# Fitting a minibinder to tRNA selenocysteine 1-associated protein 1

The surface covered by the binder is the face of a β-sheet, together with its bordering loops, on tRNA selenocysteine 1-associated protein 1. Aromatic side chains lie exposed on the sheet, with charged residues around them. The binder is a helical miniprotein of 72 residues that initially meets this surface mainly through its second helix.

Target sequence: MAASLWMGDLEPYMDENFISRAFATMGETVMSVKIIRNRLTGDLEFADLATAEKCLHKINGKPLPGATPAKRFKLNYATYGKQPDNSPEYSLFVGDLTPDVDDGMLYEFFVKVYPSCRGGKVVLDQTGVSKGYGFVKFTDELEQKRALTECQGAIGLGSKPVRLSVAIPKA

Starting binder: SRAEARFQMMARIAKRIAKRLGIPYDDDVWYIVNYVAYRTNKWIERNRVSDPRLIRRKVAEYLMEELRELNQ

The two are predicted to dock like this:
Amino acid sequence: MAASLWMGDLEPYMDENFISRAFATMGETVMSVKIIRNRLTGDLEFADLATAEKCLHKINGKPLPGATPAKRFKLNYATYGKQPDNSPEYSLFVGDLTPDVDDGMLYEFFVKVYPSCRGGKVVLDQTGVSKGYGFVKFTDELEQKRALTECQGAIGLGSKPVRLSVAIPKA
Amino acid sequence: SRAEARFQMMARIAKRIAKRLGIPYDDDVWYIVNYVAYRTNKWIERNRVSDPRLIRRKVAEYLMEELRELNQ
């Protein structure tokens, strides 16, 4: 069962070959790339959903190899912005992040122990610089509650202990 | 719970300030509300604050500061 990711923030020079090589440099194989040039986005096809999810969470937010100007992978599920996901989301605020921490590092830190982790987001300022905090979300409330206490002050994500709290529910 | 009451108080203040500044209540505001909760908790710990009126005042101060920066 093939699965797709959306890739945004492309430059006009970035063709299918450039994108495929960028993913290969990161150790991932994309089965096909379709560039939407008038929107500067791409549709990326992967062998299956598990591969696409791994790629999304491992690579999103990391430096895009060979990009000029310097930029980061901007990835999401292909249908992410098209229809709201009604699945429950249990979010944690993650503070005290050092500037080197990106979305992928945030996600990988939690998903290794908490399989219901479905993404990480580091908040950036207008110039793309990390504001030192972010969010992770879980589909399993028990895992959110466990992570809150078990990972409080944890070492290994950036160079400072993390500070966790339950994210305020969206209105 | 006390945590829920504080969240609701923070959300109410943030909505009021955002409306006053002409800012839509969107994900950027939600990020700020969570950051202010974090800042406020650090301030409470550092200064050993327990008075809920002082806490509410500090929350309002931090929210105004952050939401004005967003509006620039």
């Amino acid at each position: 069962m093939a699965a797709s990711l959306w890739m945004g923030d492309l430059e006009p020079y970035m063709d299918e070959n450039f994108i495929s090589r960028a993913f290969a440099t990161m150790g991932e194989t994309v089965m096909s790339v379709k560039i939407i040039r008038n929107r500067l986005t791409g549709d990326l096809e992967f062998a299956d959903l598990a591969t696409a999810e791994k790629c999304l969470h491992k690579i999103n937010g990391k430096p895009l190899p060979g990009a000029t100007p310097a930029k980061r992978f901007k990835l999401n599920y292909a249908t992410y912005g098209k229809q709201p996901d009604n699945s429950p989301e249990y979010s944690l605020f993650v503070g005290d992040l050092t500037p080197d921490v990106d979305d992928g590092m945030l996600y990988e830190f939690f998903v290794k122990v908490y399989p219901s982790c479905r993404g990480g987001k580091v908040v950036l300022d207008q110039t793309g610089v990390s504001k030192g905090y972010g969010f992770v979300k879980f589909t399993d409330e028990l895992e959110q509650k466990r992570a809150l206490t078990e990972c409080q002050g944890a070492i290994g994500l950036g160079s400072k202990p993390v500070r966790l709290s339950v994210a305020i529910p969206k209105a | 719970s006390r945590a829920e009451a504080r969240f609701q108080m923070m959300a109410r203040i943030a909505k009021r300030i955002a409306k006053r500044l002409g800012i839509p209540y969107d994900d950027d505001v939600w990020y700020i509300v969570n950051y202010v909760a974090y800042r406020t908790n650090k301030w409470i710990e550092r200064n050993r604050v327990s008075d809920p009126r002082l806490i509410r005042r500090k929350v309002a101060e931090y929210l105004m500061e952050e939401l004005r920066e967003l509006n620039q």

All structures and binding effects here are model predictions, so experiments might show something different. Each step makes one or more replacements in the template, meaning the best design so far, and is judged against it. Residues cited with numbers up to 72 belong to the binder, and those with higher numbers belong to the target.

## Step 1: Y38M

Q: What happens when methionine replaces Y38 in the binder's second helix?

A: The replacement is predicted to be neutral, and the starting design remains the template. Y38 lies against the target's F93, D96 and R163 and hydrogen-bonds to D96. Methionine loses D96 but still reaches F93 and R163, which suggests that covering those residues matters more than the hydrogen bond.

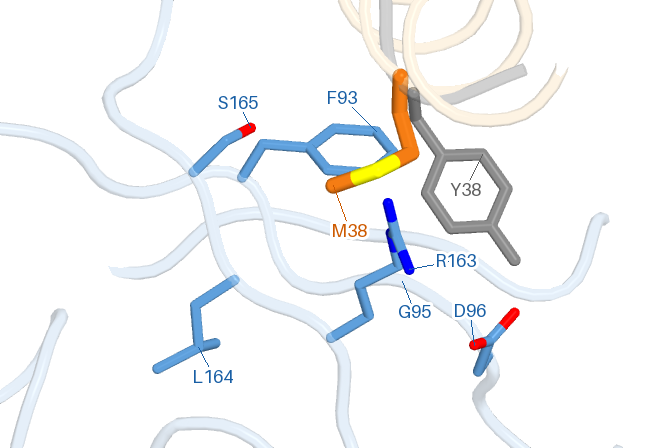
Y38M near target F93, D96 and R163, with the old side chain in gray, the new one in orange and target residues in blue. Here and below, any dashes link polar atoms that lie close in one sampled model; the discussion ignores those that don't recur across predictions.

## Step 2: W30F

Q: How does phenylalanine compare with W30 in helix 2?

A: It gives a poorer predicted binder and is not kept. W30 rests against target F135, A167, I168 and K170 and hydrogen-bonds to the I168 backbone. Phenylalanine touches F135, P169 and K170, but has no ring NH to donate that bond. The missing donor and the smaller ring probably both contribute.

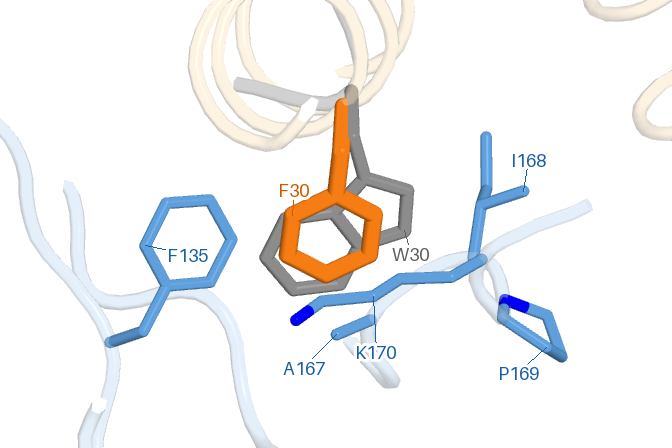
W30F beside target F135 and the stretch from A167 to K170.

## Step 3: Y25F

Q: What is the effect of removing the hydroxyl from Y25, in a binder loop?

A: Y25F is predicted to be harmful, so tyrosine stays. Y25 has no consistent contact with the target in this template, and the variant cannot be placed reliably. The contacts do not explain this result.

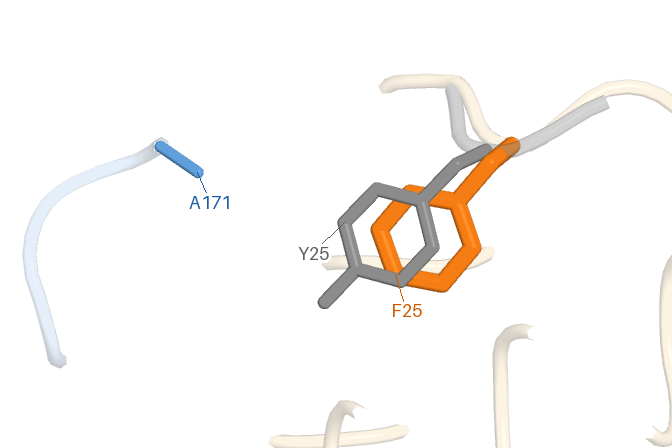
Y25F with target A171.

## Step 4: Y31W+A37I

Q: What comes of enlarging two helix 2 residues, Y31 to tryptophan and A37 to isoleucine?

A: The pair underperforms badly in silico and is dropped. Y31 sits against target K121, V123 and F135, while A37 only grazes I168. The variant has no dependable binding position. Extra bulk may crowd the interface, but neither replacement can be singled out.

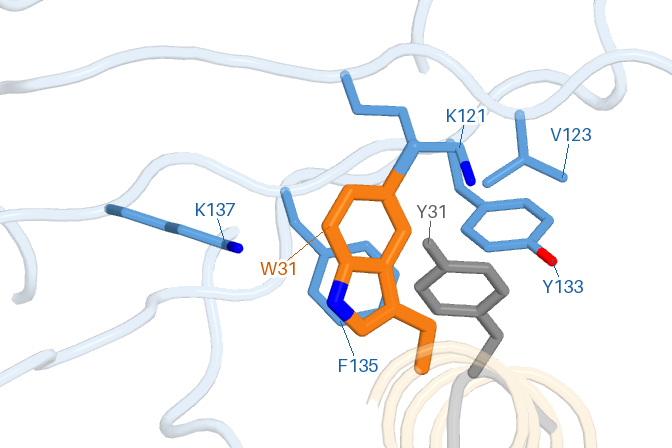
Y31W among target K121, V123, Y133 and F135.

## Step 5: W30L

Q: How does the binder fare with leucine at position 30?

A: W30L is predicted to be strongly deleterious, and tryptophan is retained. The variant yields no well-defined complex. Leucine offers neither a broad ring for the patch around target F135 nor a donor for the I168 backbone. Since phenylalanine costs less, aromatic surface seems to have value of its own here.

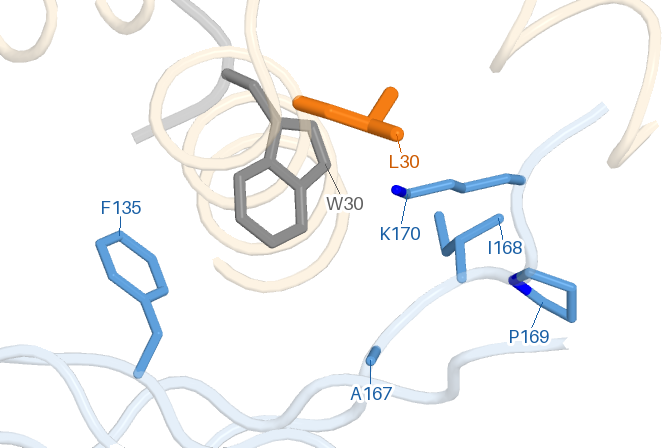
W30L near target F135, I168 and K170.

## Step 6: N34H

Q: What does histidine do in place of N34, in helix 2?

A: The variant underperforms in silico and is set aside. Like asparagine, histidine contacts target F135, A167 and I168 and hydrogen-bonds to the I168 backbone, but it loses the contact with F93. The ring may fit this site less well than the compact amide, even with the bond preserved.

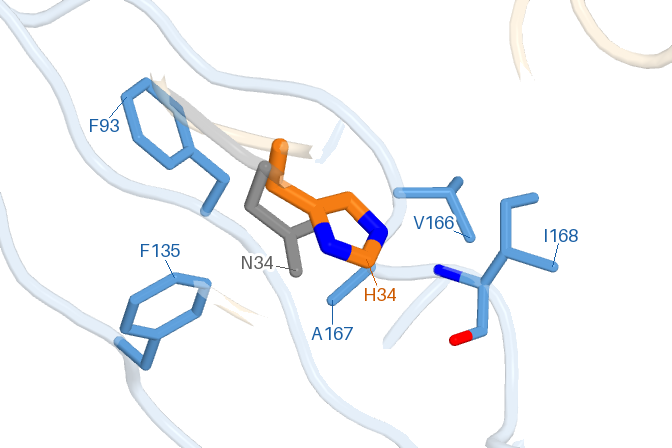
N34H with target F93, F135, A167 and I168.

## Step 7: A37R+N41E

Q: What follows from adding charges to helix 2, with arginine at 37 and glutamate at 41?

A: The result is a poorer predicted binder, leaving the template unchanged. A37 and N41 only brush target I168 and R163, respectively. Glutamate could in principle pair with R163, but the variant's placement is too uncertain to show this, and the cost cannot be assigned to either replacement.

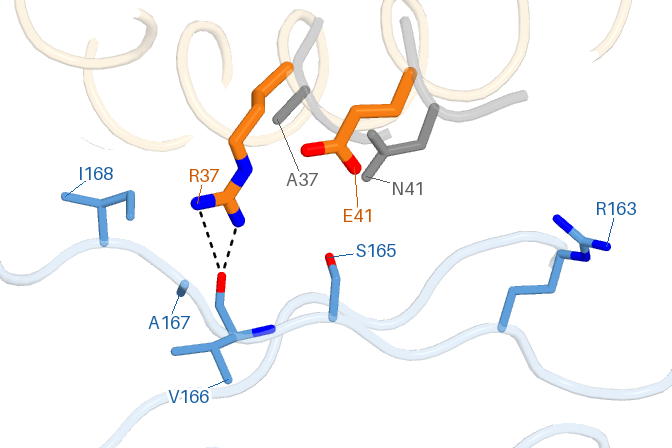
A37R+N41E alongside target R163, S165 and I168.

## Step 8: Y35Q

Q: How does the design respond to glutamine in place of Y35, in helix 2?

A: The change is predicted to be very harmful and is discarded. Y35 lies against the target's aromatic F93 and Y133, whereas the glutamine variant finds no reliable position. A flexible polar amide is probably a poor substitute for contact between rings.

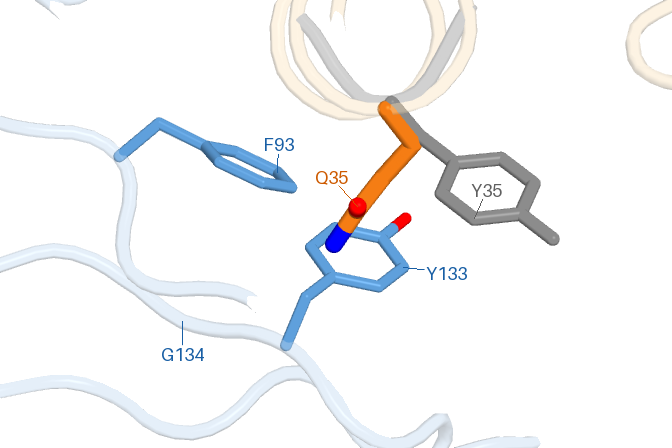
Y35Q, laid onto the earlier design's pose, with target F93 and Y133.

## Step 9: Y35L+E45R

Q: What if Y35 becomes leucine while E45, farther along helix 2, becomes arginine?

A: This is a much poorer predicted binder, and neither replacement is kept. No trustworthy complex emerges. The pair removes the ring that meets target F93 and Y133 and swaps the salt-bridge partner of target R163 for a like charge. Either could hurt, and this step cannot separate them.

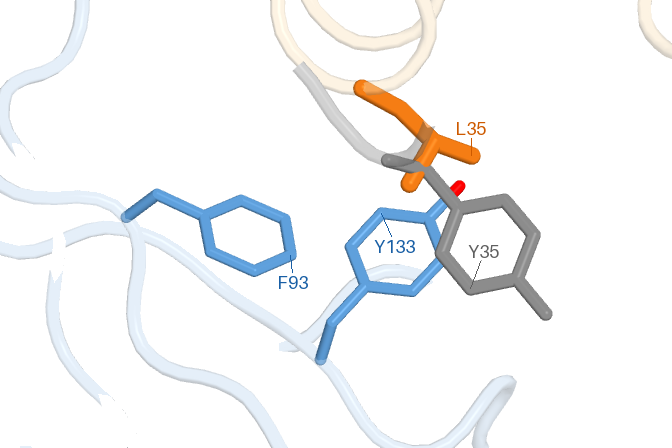
The Y35L replacement of the pair, with target F93 and Y133.

## Step 10: Y38K

Q: How does lysine compare with tyrosine at binder position 38?

A: Y38K is predicted to be strongly deleterious, so the template stands. The tyrosine's contacts with target F93, D96 and R163 give way to an uncertain arrangement. Methionine is tolerated here, so losing the ring is unlikely to be the whole cause. More plausibly, a positive charge is unwelcome beside R163, despite the nearby D96.

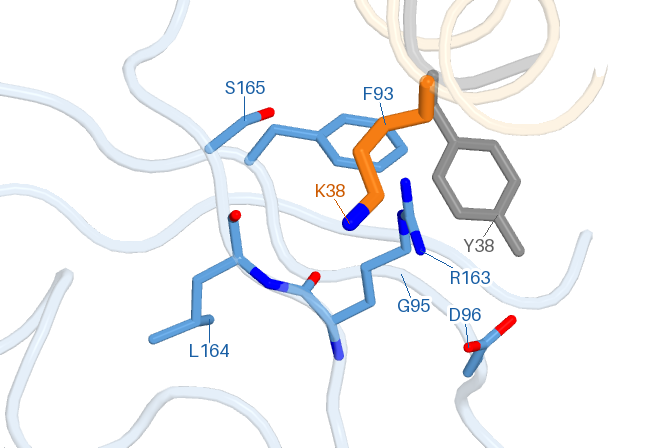
Y38K, superimposed on the earlier design's pose, with target F93, D96 and R163.

## Step 11: Y35L

Q: What does leucine at position 35 do on its own?

A: It underperforms by a wide margin in silico and is rejected. The binder again lacks a clear placement. Y35L alone could therefore account for step 9, leaving the effect of E45R unknown. Neither glutamine nor leucine substitutes for tyrosine, suggesting that target F93 and Y133 favor an aromatic partner.

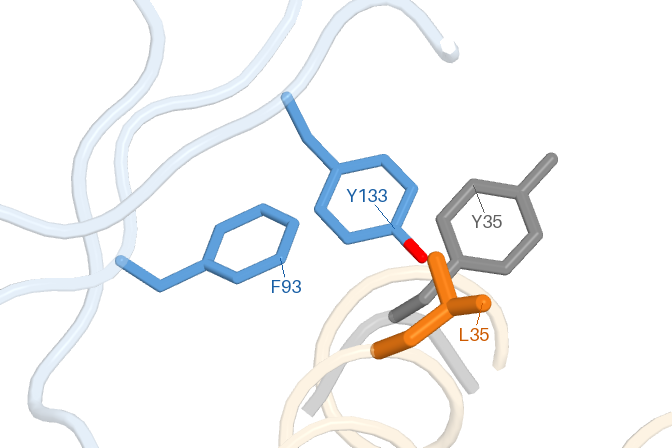
Y35L alone, next to target F93 and Y133.

## Step 12: Q72N

Q: What happens when the binder's C-terminal Q72 is shortened to asparagine?

A: The replacement is predicted to be harmless, but it brings no clear gain and is not adopted. Both side chains only skim target Q126. Exchanging similar amides at such a peripheral site probably alters little.

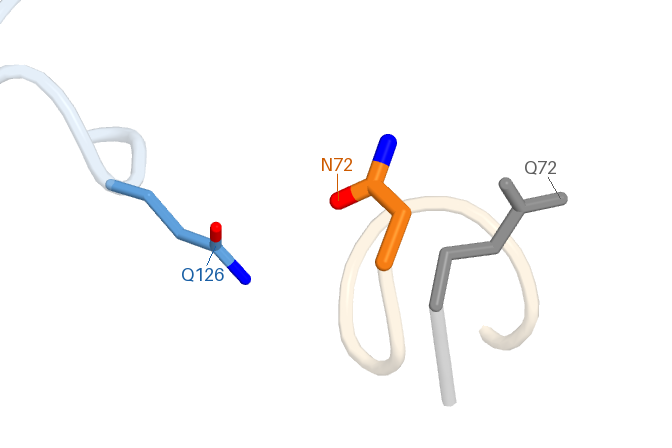
Q72N near target Q126.

## Step 13: F7I+K15M

Q: What is the effect of isoleucine for F7 and methionine for K15, both in helix 1?

A: The variant greatly outperforms the template in silico and takes its place. Residue 7 moves from target I168 to S165, and M15 lightly touches I168, where K15 had no lasting target contact. Binder A11 and R12 now also meet I168, and E4 reaches target L148. Meanwhile, W30 and N34 stop packing against I168, and N34 leaves F93.

Helix 1 thus appears to take a larger share of the interface. This step alone cannot tell which replacement is responsible.

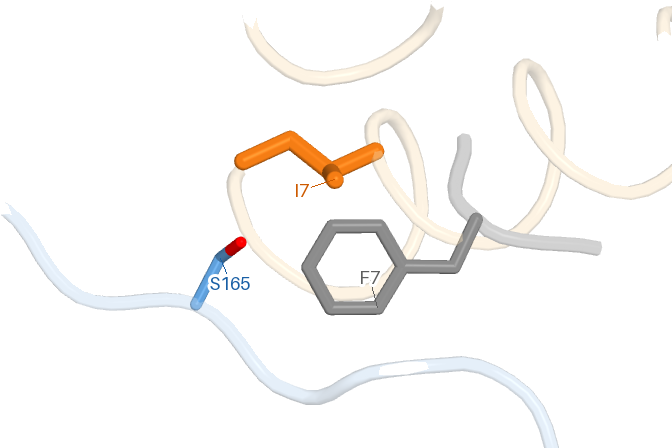
F7I with target S165, the old binder laid onto the new pose.

## Step 14: R12L+N34V

Q: How does the new template respond to leucine at 12 in helix 1 and valine at 34 in helix 2?

A: Together they are predicted to be very harmful, and both are dropped. In the template, R12 leans on target I168, while N34 touches F135 and A167 and hydrogen-bonds to the I168 backbone. The variant cannot be positioned with confidence. Valine's side chain cannot form that bond, a plausible cost, though R12L may also contribute.

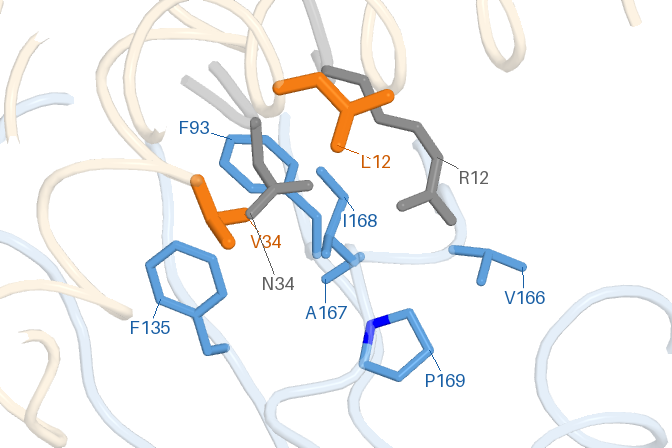
R12L+N34V with target F93, F135, A167 and I168.

## Step 15: Y31R+Y38A

Q: What comes of exchanging Y31 for arginine and Y38 for alanine in helix 2?

A: The combination is predicted to be deleterious, so both tyrosines stay. R31 keeps target K121 and F135 but loses V123. A38 keeps F93 but loses G95, R163 and the hydrogen bond to D96. Thinner packing at either site could explain the decline.

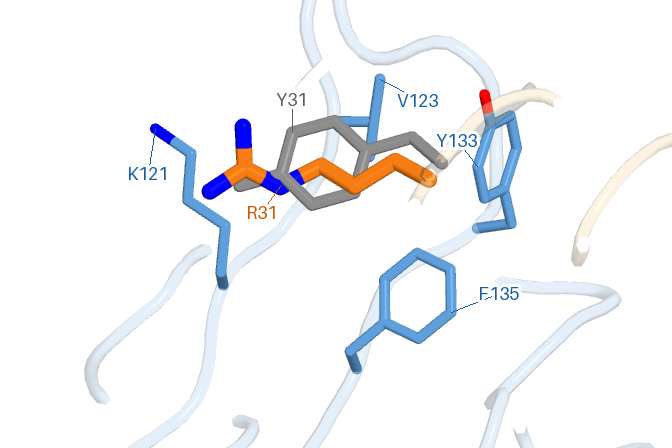
Y31R among target K121, V123, Y133 and F135.

## Step 16: E4D+Y38F

Q: What if E4 in helix 1 becomes aspartate and Y38 becomes phenylalanine?

A: The pair is predicted to be neutral, and the template is unchanged. E4 contacts target L148 and S165 and hydrogen-bonds to the V166 backbone, whereas the shorter D4 scarcely reaches L148 and V166. F38 still covers F93, G95 and R163 without bonding to D96. As with methionine, that bond seems dispensable, although the two replacements could offset each other.

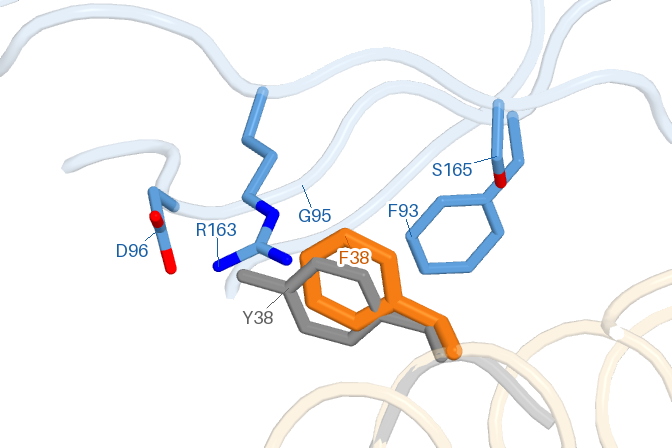
Y38F beside target F93, G95, D96 and R163.

## Step 17: I7F

Q: What happens when position 7 returns to phenylalanine, with M15 still present?

A: I7F is predicted to be beneficial, and this variant becomes the template. Isoleucine touches target S165, while phenylalanine also reaches F93, a contact between rings that may explain the gain. Binder E4 gains a hydrogen bond to S165, Q8 gains one to the V166 backbone, and M15 settles against I168. E4 loses its packing with L148, and Y25 loses a bond to the A171 backbone.

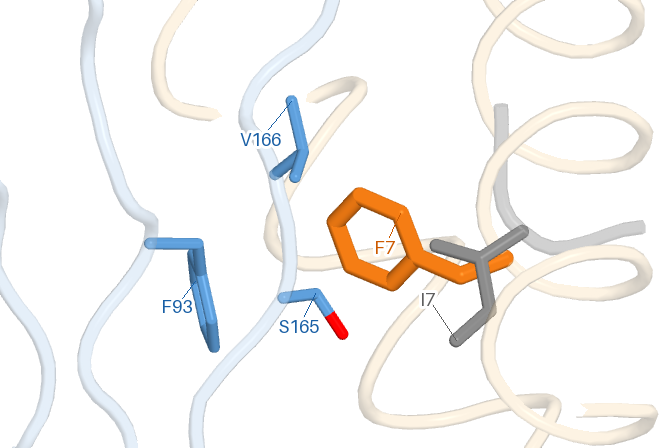
I7F with target F93, S165 and V166.

## The resulting design: K15M

The best design overall is that of step 17: SRAEARFQMMARIAMRIAKRLGIPYDDDVWYIVNYVAYRTNKWIERNRVSDPRLIRRKVAEYLMEELRELNQ

It is a much better predicted binder than the start, with a confidently modelled interface. Because F7 is restored, K15M is the only difference and earns the credit. Replacing a charged side chain with a nonpolar one near target I168 may let helix 1 lie more closely against the target.

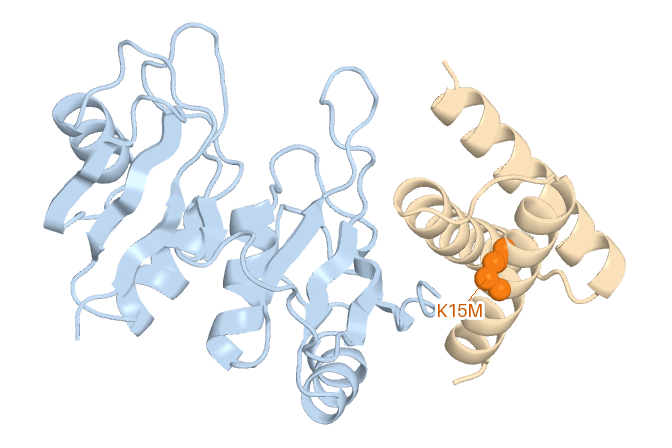
The final complex, with the target in pale blue, the binder in pale orange and the K15M side chain as orange spheres.

## What this target wants from a binder

The predictions favor an aromatic face on helix 2, with Y35 against target F93 and Y133, and Y31 against K121, V123 and F135, although Y31 is varied only in pairs. They also favor side chains that both pack near F135 and hydrogen-bond to the I168 backbone: a broad tryptophan at 30 and a compact asparagine at 34. Position 38 is more permissive, accepting the large uncharged side chains of tyrosine, methionine and apparently phenylalanine.

On helix 1, they favor methionine at 15 beside target I168 and, in its presence, phenylalanine at 7 beside F93. Tyrosine is preferred at loop position 25, which in the final model bonds to the target's P169 backbone. Salt bridges surround this core, from binder D27 to K170, K42 to D96, E45 to R163, and E66 and E69 to K131, though no step isolates their value.

The predictions argue against smaller side chains at 30, nonaromatic ones at 35, histidine at 34 and lysine at 15 or 38. Hydrophobicity alone appears insufficient in the core, where leucine stands in for neither W30 nor Y35.